The target is a bacterial sensory transduction regulator family protein from Actinomycetes.

Target sequence: MRVEAFVCRKPDENHEGVYRFLLNRNRRLYGVAYTLDNVGDIYLVGRMSLASVDAEEIDRVLGQVLEAVDSDFNTLLELGFRSSIQKSGNGGCRAVNR

Starting nanobody binder, numbered sequentially: EVQLVESGGGLVQAGGSLRLSCAASGSSGIPELMGWYRQAPGKQRVVVASIQVNGSPNYSNSVKGRFTISRDNAKNTVYLQMNSLKPEDTAVYYCWLISNSTPLYWGQGTQVTVSS

The two are predicted to dock like this:
């Protein structure tokens, strides 16, 4: 079973800086990774086996996704949406459920 | 897009009971997995319970025997019956769903406060 969480739309700028950050964050995730979809939007993706799923496996996947979104959101805004933040104050990046 | 709305939270004395509900609205079919997590002030999020589409539940050790998770697939609604509540159960409770056909969604949370 694949778990996908939307993090942020395609960055406006500094794509090299954003993608370097995401790749570095992936080194500290276990069975979950930052990815891009076919239009460049940023997701966190993980997998679970429904046949053996328990609270520990759900915590591993959901806990990492939720912690990463909370921890990394402002960094993503600063790296990839700097110009939009200066104009609008929001940057055009919306965290799901925030 | 899917929206999750929790209800049933509140203030209760230790030993009391609450029943949380979470209704999923929007497109998508029946999620493969639904459940709850909670977060107390200054603590990490922890999963409380989950339930598969076939009704198979799973619980964290801290709530086994006290909490019961159930789901109504016709309404895409998940429930958490919380009995024998303790002050340690005080937290914001969030529902979530996981599906192969949609992104992960979670609700806005409902506060549960257990006083001694």
């Amino acid at each position: 079973m694949r778990v996908e969480a939307f993090v942020c739309r395609k960055p406006d700028e500094n794509h090299e800086g954003v993608y370097r950050f995401l790749l570095n964050r992936n080194r500290r995730l276990y069975g979950v990774a930052y990815t891009l979809d076919n239009v460049g939007d940023i997701y966190l993706v993980g997998r679970m086996s429904l046949a053996s799923v328990d609270a520990e496996e759900i915590d591993r996947v959901l806990g990492q996704v939720l912690e990463a979104v909370d921890s990394d959101f402002n960094t993503l805004l600063e790296l990839g949406f700097r110009s939009s933040i200066q104009k609008s104050g929001n940057g055009g990046c919306r965290a799901v459920n925030r | 897009e899917v929206q999750l709305v929790e209800s049933g939270g509140g203030l209760v004395q230790a030993g009391g009971s609450l029943r949380l509900s979470c209704a999923a609205s929007g497109s998508s079919g029946i999620p493969e997995l639904m459940g709850w997590y909670r977060q107390a002030p200054g603590k990490q999020r922890v999963v409380v319970a989950s339930i598969q589409v076939n009704g198979s539940p799973n619980y964290s050790n801290s709530v086994k025997g006290r909490f019961t998770i159930s789901r109504d697939n016709a309404k895409n609604t998940v429930y958490l019956q919380m009995n024998s509540l303790k002050p340690e159960d005080t937290a914001v409770y969030y529902c979530w769903l996981i599906s192969n056909s949609t992104p992960l969604y979670w609700g806005q949370g409902t506060q549960v406060t257990v006083s001694s």

All structures and binding outcomes here are computed, not measured.

## Variant 1

The binder's CDR3 changes P to E at position 103 and L to R at position 104. P103 grazes target E4, while L104 shares a backbone hydrogen bond with it and rests on target V3, A5 and L62. Which binds more strongly, the variant or the starting design?

Prediction: The starting design, by far. The variant has no reliable pose. Arginine probably suits that nonpolar patch poorly, though either change could be responsible.

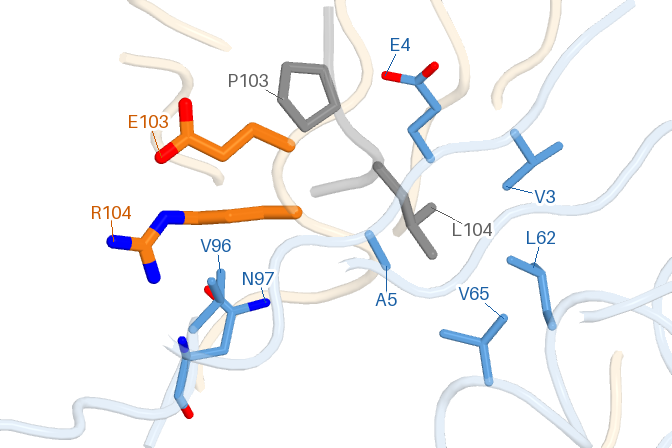
P to E at position 103 and L to R at position 104, overlaid on the earlier pose near target V3, E4, A5 and L62, with old side chains gray, new ones orange and target residues blue. Throughout, dashed lines are the polar contacts of just the one model drawn; the description keeps to bonds found in a majority of the models.

## Variant 2

Binder L33, in CDR1, touches target I58, and Y105, in CDR3, brushes target N97. Does changing L to F at position 33 and Y to H at position 105 weaken or strengthen the association?

Prediction: It weakens it greatly, leaving no dependable pose. A rigid ring may not fit where leucine does, but the changes are not separated.

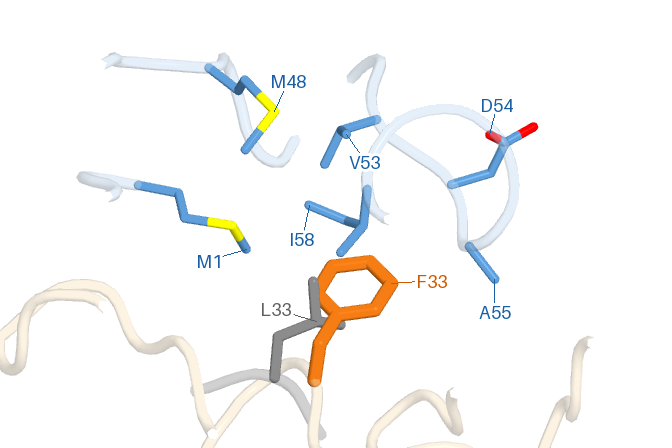
L to F at position 33, near target M1, M48 and I58.

## Variant 3

Binder N58, in CDR2, lies against target D54 and hydrogen-bonds to the target's A55 backbone. In CDR3, S99 skims target M1 and R2, and N100 touches M1 and bonds to R2's backbone. Could you say how N to A at position 58, S to Y at position 99 and N to D at position 100 affect the grip?

Prediction: They weaken it. The pose is uncertain, so contacts cannot show why.

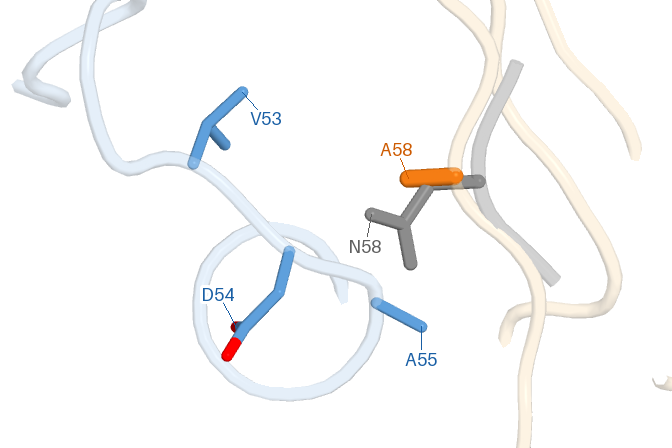
N to A at position 58, beside target V53, D54 and A55.

## Variant 4

Binder M34, in CDR1, has no lasting target contact, and N58 meets target D54 and A55. How does M to T at position 34 with N to I at position 58 rank against the running best, still the starting design?

Prediction: The variant appears stronger, and both changes carry forward. Binder I58 covers target V53, D54 and A55, where a loop enters a helix, and framework W106 gains target V96. Nonpolar burial plausibly outweighs the lost hydrogen bond, although T34, still without steady contact, could help indirectly.

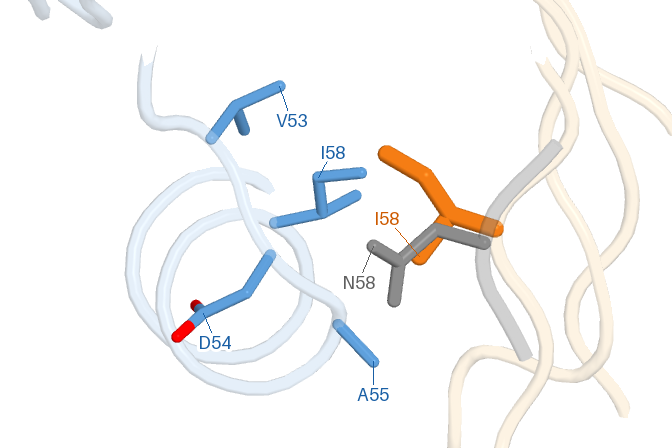
N to I at position 58, beside target V53, D54 and A55.

## Variant 5

Binder E32, in CDR1, leans on target M1 and L50. Does E to G at position 32 weaken or strengthen the association?

Prediction: It weakens it. G32 holds no steady contact, and binder Q52 loses its hydrogen bond to the target's L50 backbone. New contacts from binder I98 to target M48 and binder N100 to target M1 apparently cannot replace the cover a side chain provides here.

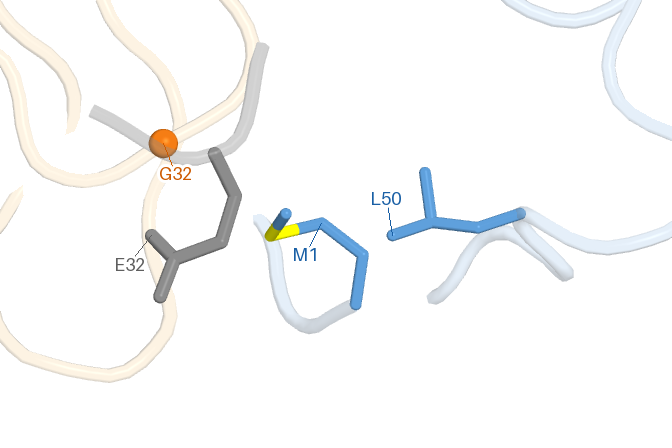
E to G at position 32, with target M1 and L50.

## Variant 6

Binder I58 sits on target V53, D54 and A55. Could you tell me whether I to K at position 58 loosens or tightens the grip?

Prediction: It loosens it. K58 only grazes target V53 and forms no salt bridge with target D54. This spot seems to reward nonpolar packing more than an opposite charge.

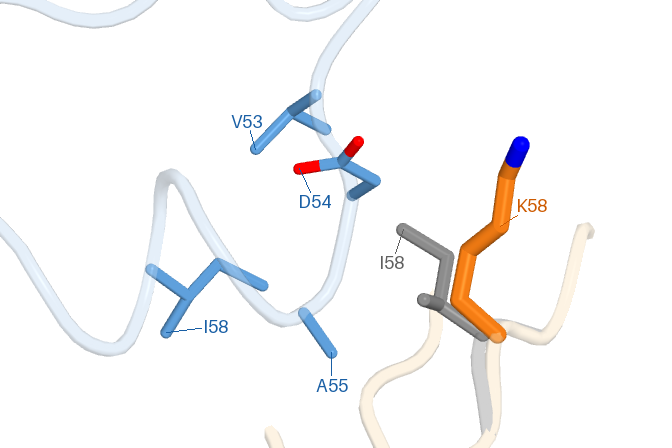
I to K at position 58, near target V53, D54 and A55.

## Variant 7

Binder Q52, in CDR2, hydrogen-bonds to the target's L50 backbone, while S101 and T102 in CDR3 make no steady contact. How do Q to K at position 52, S to N at position 101 and T to G at position 102 together rank against the running best?

Prediction: The variant appears stronger, and all three are kept. K52 retains the bond and also lies against L50. N101 brushes target E4, and G102 makes a backbone hydrogen bond with it. In the binder's framework, R45 gains a salt bridge to target D70, and V47 reaches target L62. Glycine's flexibility may help CDR3 pair with the target strand, but the credit cannot be divided.

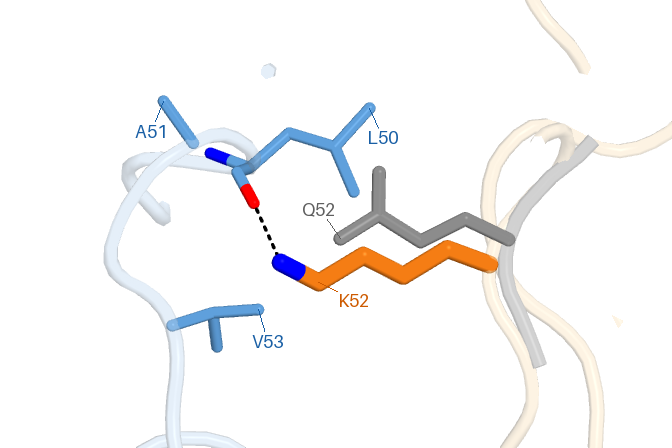
Q to K at position 52, with target L50, A51 and V53.

## Variant 8

Binder E32 touches target M1 and L50, and binder I58 covers target V53, D54, A55 and I58. Does E to L at position 32 with I to A at position 58 weaken or strengthen the association?

Prediction: It weakens it sharply. L32 keeps only M1, A58 has no stable contact, and the binder's framework loses touch with target L62 and N97. Alanine is probably too short for its patch, though this pair alone cannot establish that.

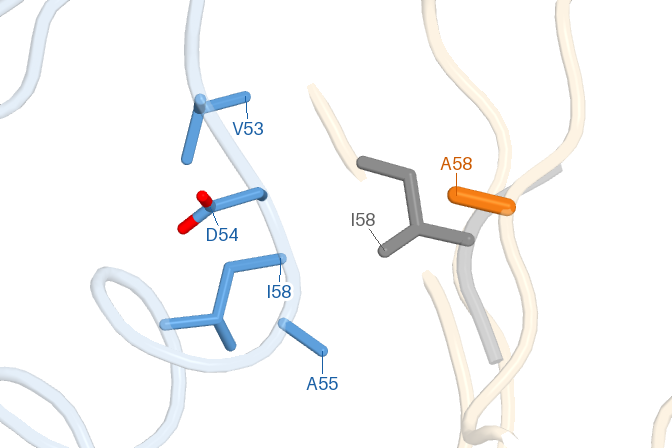
I to A at position 58, facing target V53, D54, A55 and I58.

## Variant 9

Binder E32 meets target M1 and L50, L33 meets target M1 and I58, and N101 skims target E4. Could you say what E to M at position 32, L to W at position 33 and N to Y at position 101 do to the grip?

Prediction: They weaken it greatly, and no trustworthy pose emerges. Crowding by tryptophan is one possible cause among the three changes.

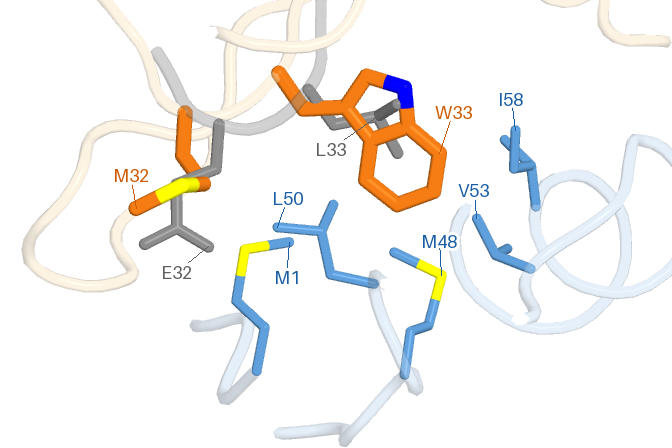
E to M at position 32 and L to W at position 33, near target M1, L50 and I58.

## Variant 10

Binder N100 by now has no steady target contact. Which binds more strongly, N to S at position 100 or the running best?

Prediction: Neither; they look equivalent, so N100 stays. Serine also makes no lasting contact, which may explain the tolerance. A hydrogen bond from framework Y37 to target N97 disappears at little apparent cost.

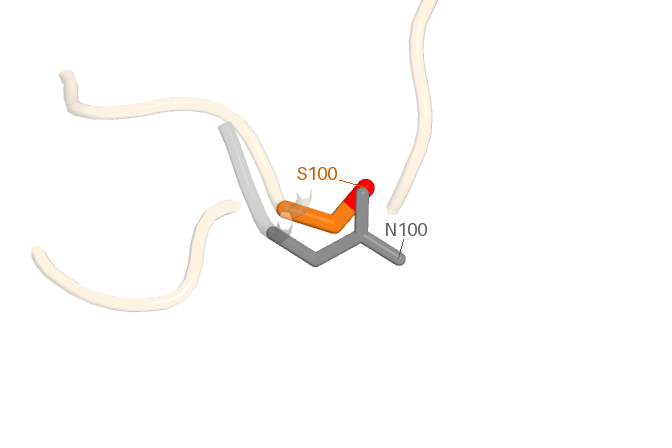
N to S at position 100, with no target residue close enough to draw.

## Variant 11

Binder E32 and L33 cover target M1, L50 and I58, while L104 bonds to the target's E4 backbone and touches target V3, A5 and L62. Do E to W at position 32, L to V at position 33 and L to A at position 104 weaken or strengthen the association?

Prediction: They weaken it severely, with no credible pose. Shortening both leucines could leave gaps, and tryptophan could clash, but these effects cannot be told apart.

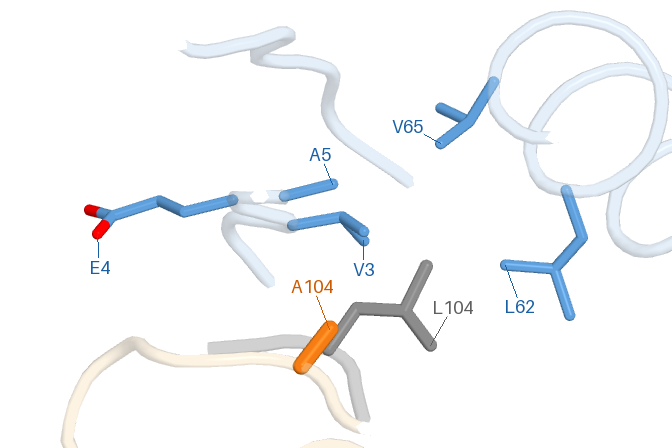
L to A at position 104, overlaid on the earlier pose near target V3, A5 and L62.

## Variant 12

Binder L33 lies against target M1 and I58. Could you advise whether L to Y at position 33 loosens or tightens the grip?

Prediction: It loosens it greatly. Y33 keeps M1 but trades target I58 for V53. Binder K52 loses its bond to target L50, and binder V47 leaves target L62. The ring probably disturbs a snug fit. With phenylalanine, tryptophan and valine also appearing only in much weaker variants, this site seems suited to leucine's shape.

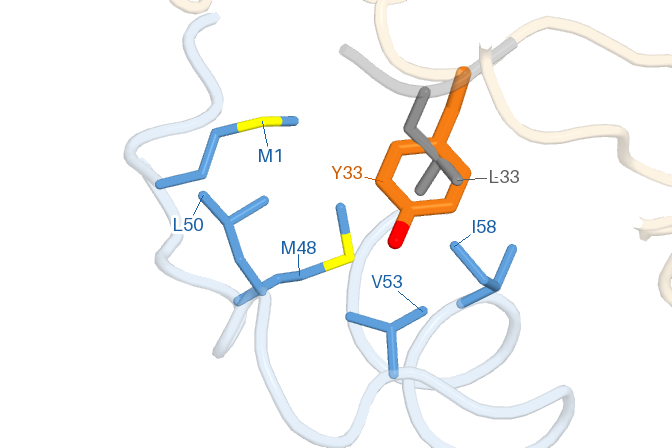
L to Y at position 33, among target M1, V53 and I58.

## Variant 13

Binder P103 makes only glancing contact with target E4. How does P to M at position 103 rank against the running best?

Prediction: The variant appears stronger and becomes the running best. M103 lies across target E4 and Y43, both in strands. Binder L104 gains target V65 and W106 gains target V69, although L33 leaves target M1 and K52 stops resting on target L50. Methionine's long, flexible side chain likely reaches surface that proline cannot.

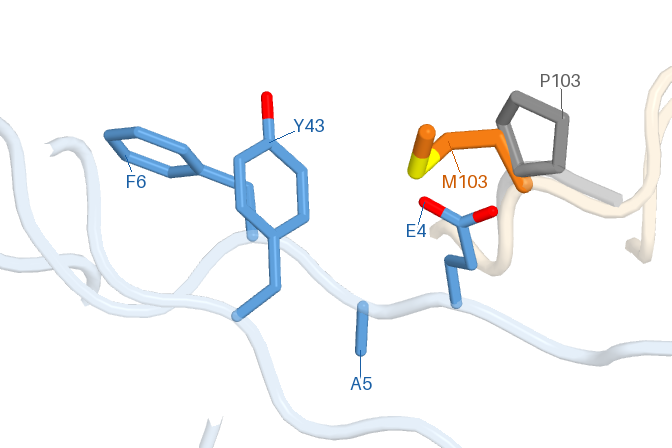
P to M at position 103, beside target E4, F6 and Y43.

## Variant 14

Binder E32 touches target M1 and L50, and G102 pairs with the target's E4 backbone. Does E to I at position 32 with G to H at position 102 weaken or strengthen the association?

Prediction: It does neither, and the running best stays. I32 keeps both contacts. H102 preserves the pairing, so glycine is not essential for it, and also touches target R2 and bonds to its backbone. Possibly offsetting this, binder I98 loses target M1 and W106 loses its bond to target R94.

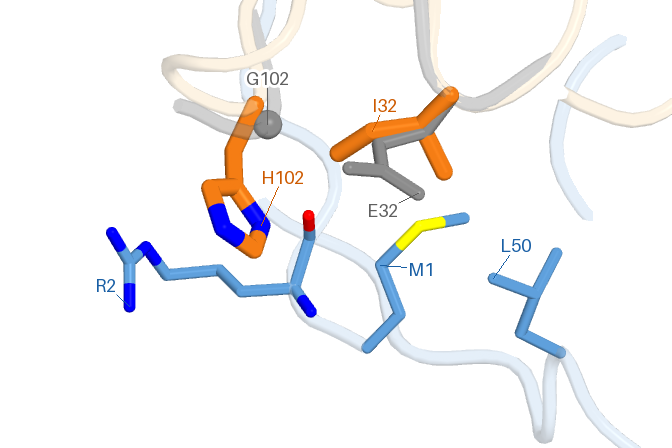
G to H at position 102 and E to I at position 32, with target M1, R2 and L50.

## Variant 15

Binder E32 still rests on target M1 and L50. Could you tell me how E to L at position 32, on its own, affects the grip?

Prediction: The grip is essentially unchanged, and E32 stays. Leucine covers the same residues, and binder K52 adds a bond to the target's A51 backbone. Moderate bulk seems to matter here more than charge. This also points to alanine at position 58 as the main liability in variant 8, though the background differs.

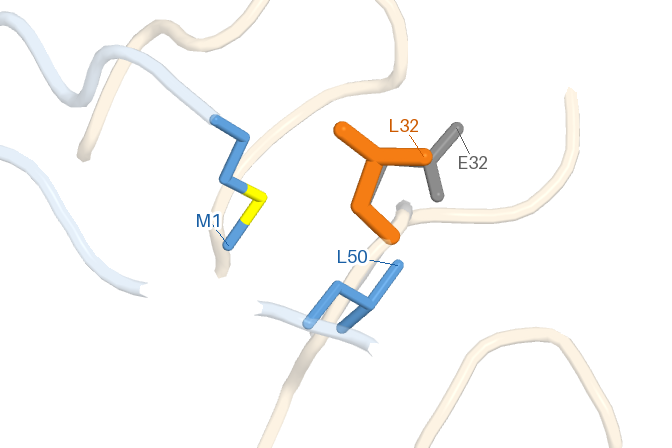
L in place of E at position 32, with target M1 and L50.

## Variant 16

Binder K52 bonds to the target's L50 backbone. In CDR3, W96 covers target I58 and L62, and L104 pairs with target E4 and touches target A5, L62 and V65. How do K to I at position 52, W to N at position 96 and L to A at position 104 rank against the running best?

Prediction: The running best binds far more strongly. I52 touches target V53 but loses the hydrogen bond, N96 merely brushes L62, and A104 keeps only its backbone pairing. Binder R45 loses its salt bridges to target E67 and D70. Framework Y37 and V47 gain helix contacts, yet the hydrophobic core is probably hollowed out. No single change can be blamed.

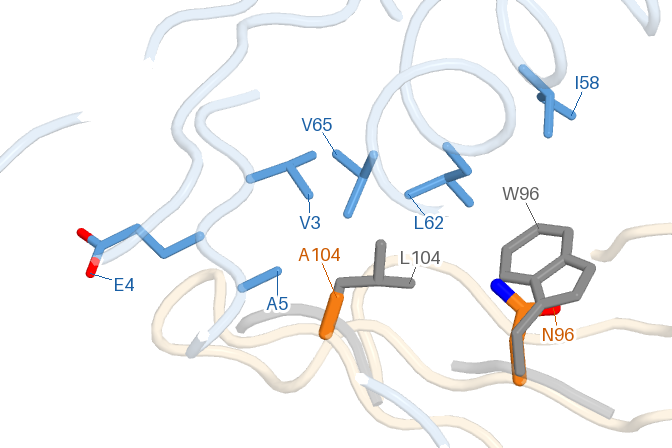
W to N at position 96 and L to A at position 104, near target A5, I58, L62 and V65.

## What this target wants

The best design overall is variant 13, confidently modelled and predicted to bind far more strongly than the start. It carries T34, K52, I58, N101, G102 and M103.

Final sequence: EVQLVESGGGLVQAGGSLRLSCAASGSSGIPELTGWYRQAPGKQRVVVASIKVNGSPIYSNSVKGRFTISRDNAKNTVYLQMNSLKPEDTAVYYCWLISNNGMLYWGQGTQVTVSS

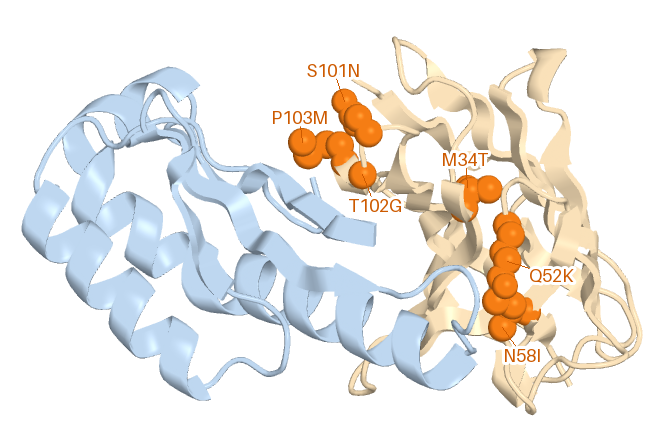
The final complex, with the target pale blue, the binder pale orange and side chains that differ from the start as orange spheres.

The predictions favor nonpolar cover along the target helix bearing I58, L62, V65, L66 and V69, supplied by binder L33, W96 and L104 and framework Y37, V47 and W106. Binder R45 adds salt bridges to target E67 and D70.

Along the target's first strand, they favor backbone pairing with E4 from binder positions 102 and 104, I98 against target M1 and V3, and methionine at 103 reaching target Y43. At the target loop leading into the helix, they favor isoleucine at binder position 58, a hydrogen-bond donor such as lysine at 52, and a medium-sized side chain at 32, charged or not.

They disfavor glycine at binder position 32, tyrosine at 33, and lysine or probably alanine at 58. Other replacements for L33, and smaller or charged replacements at 96 or 104, also look risky, though these appear only alongside other changes.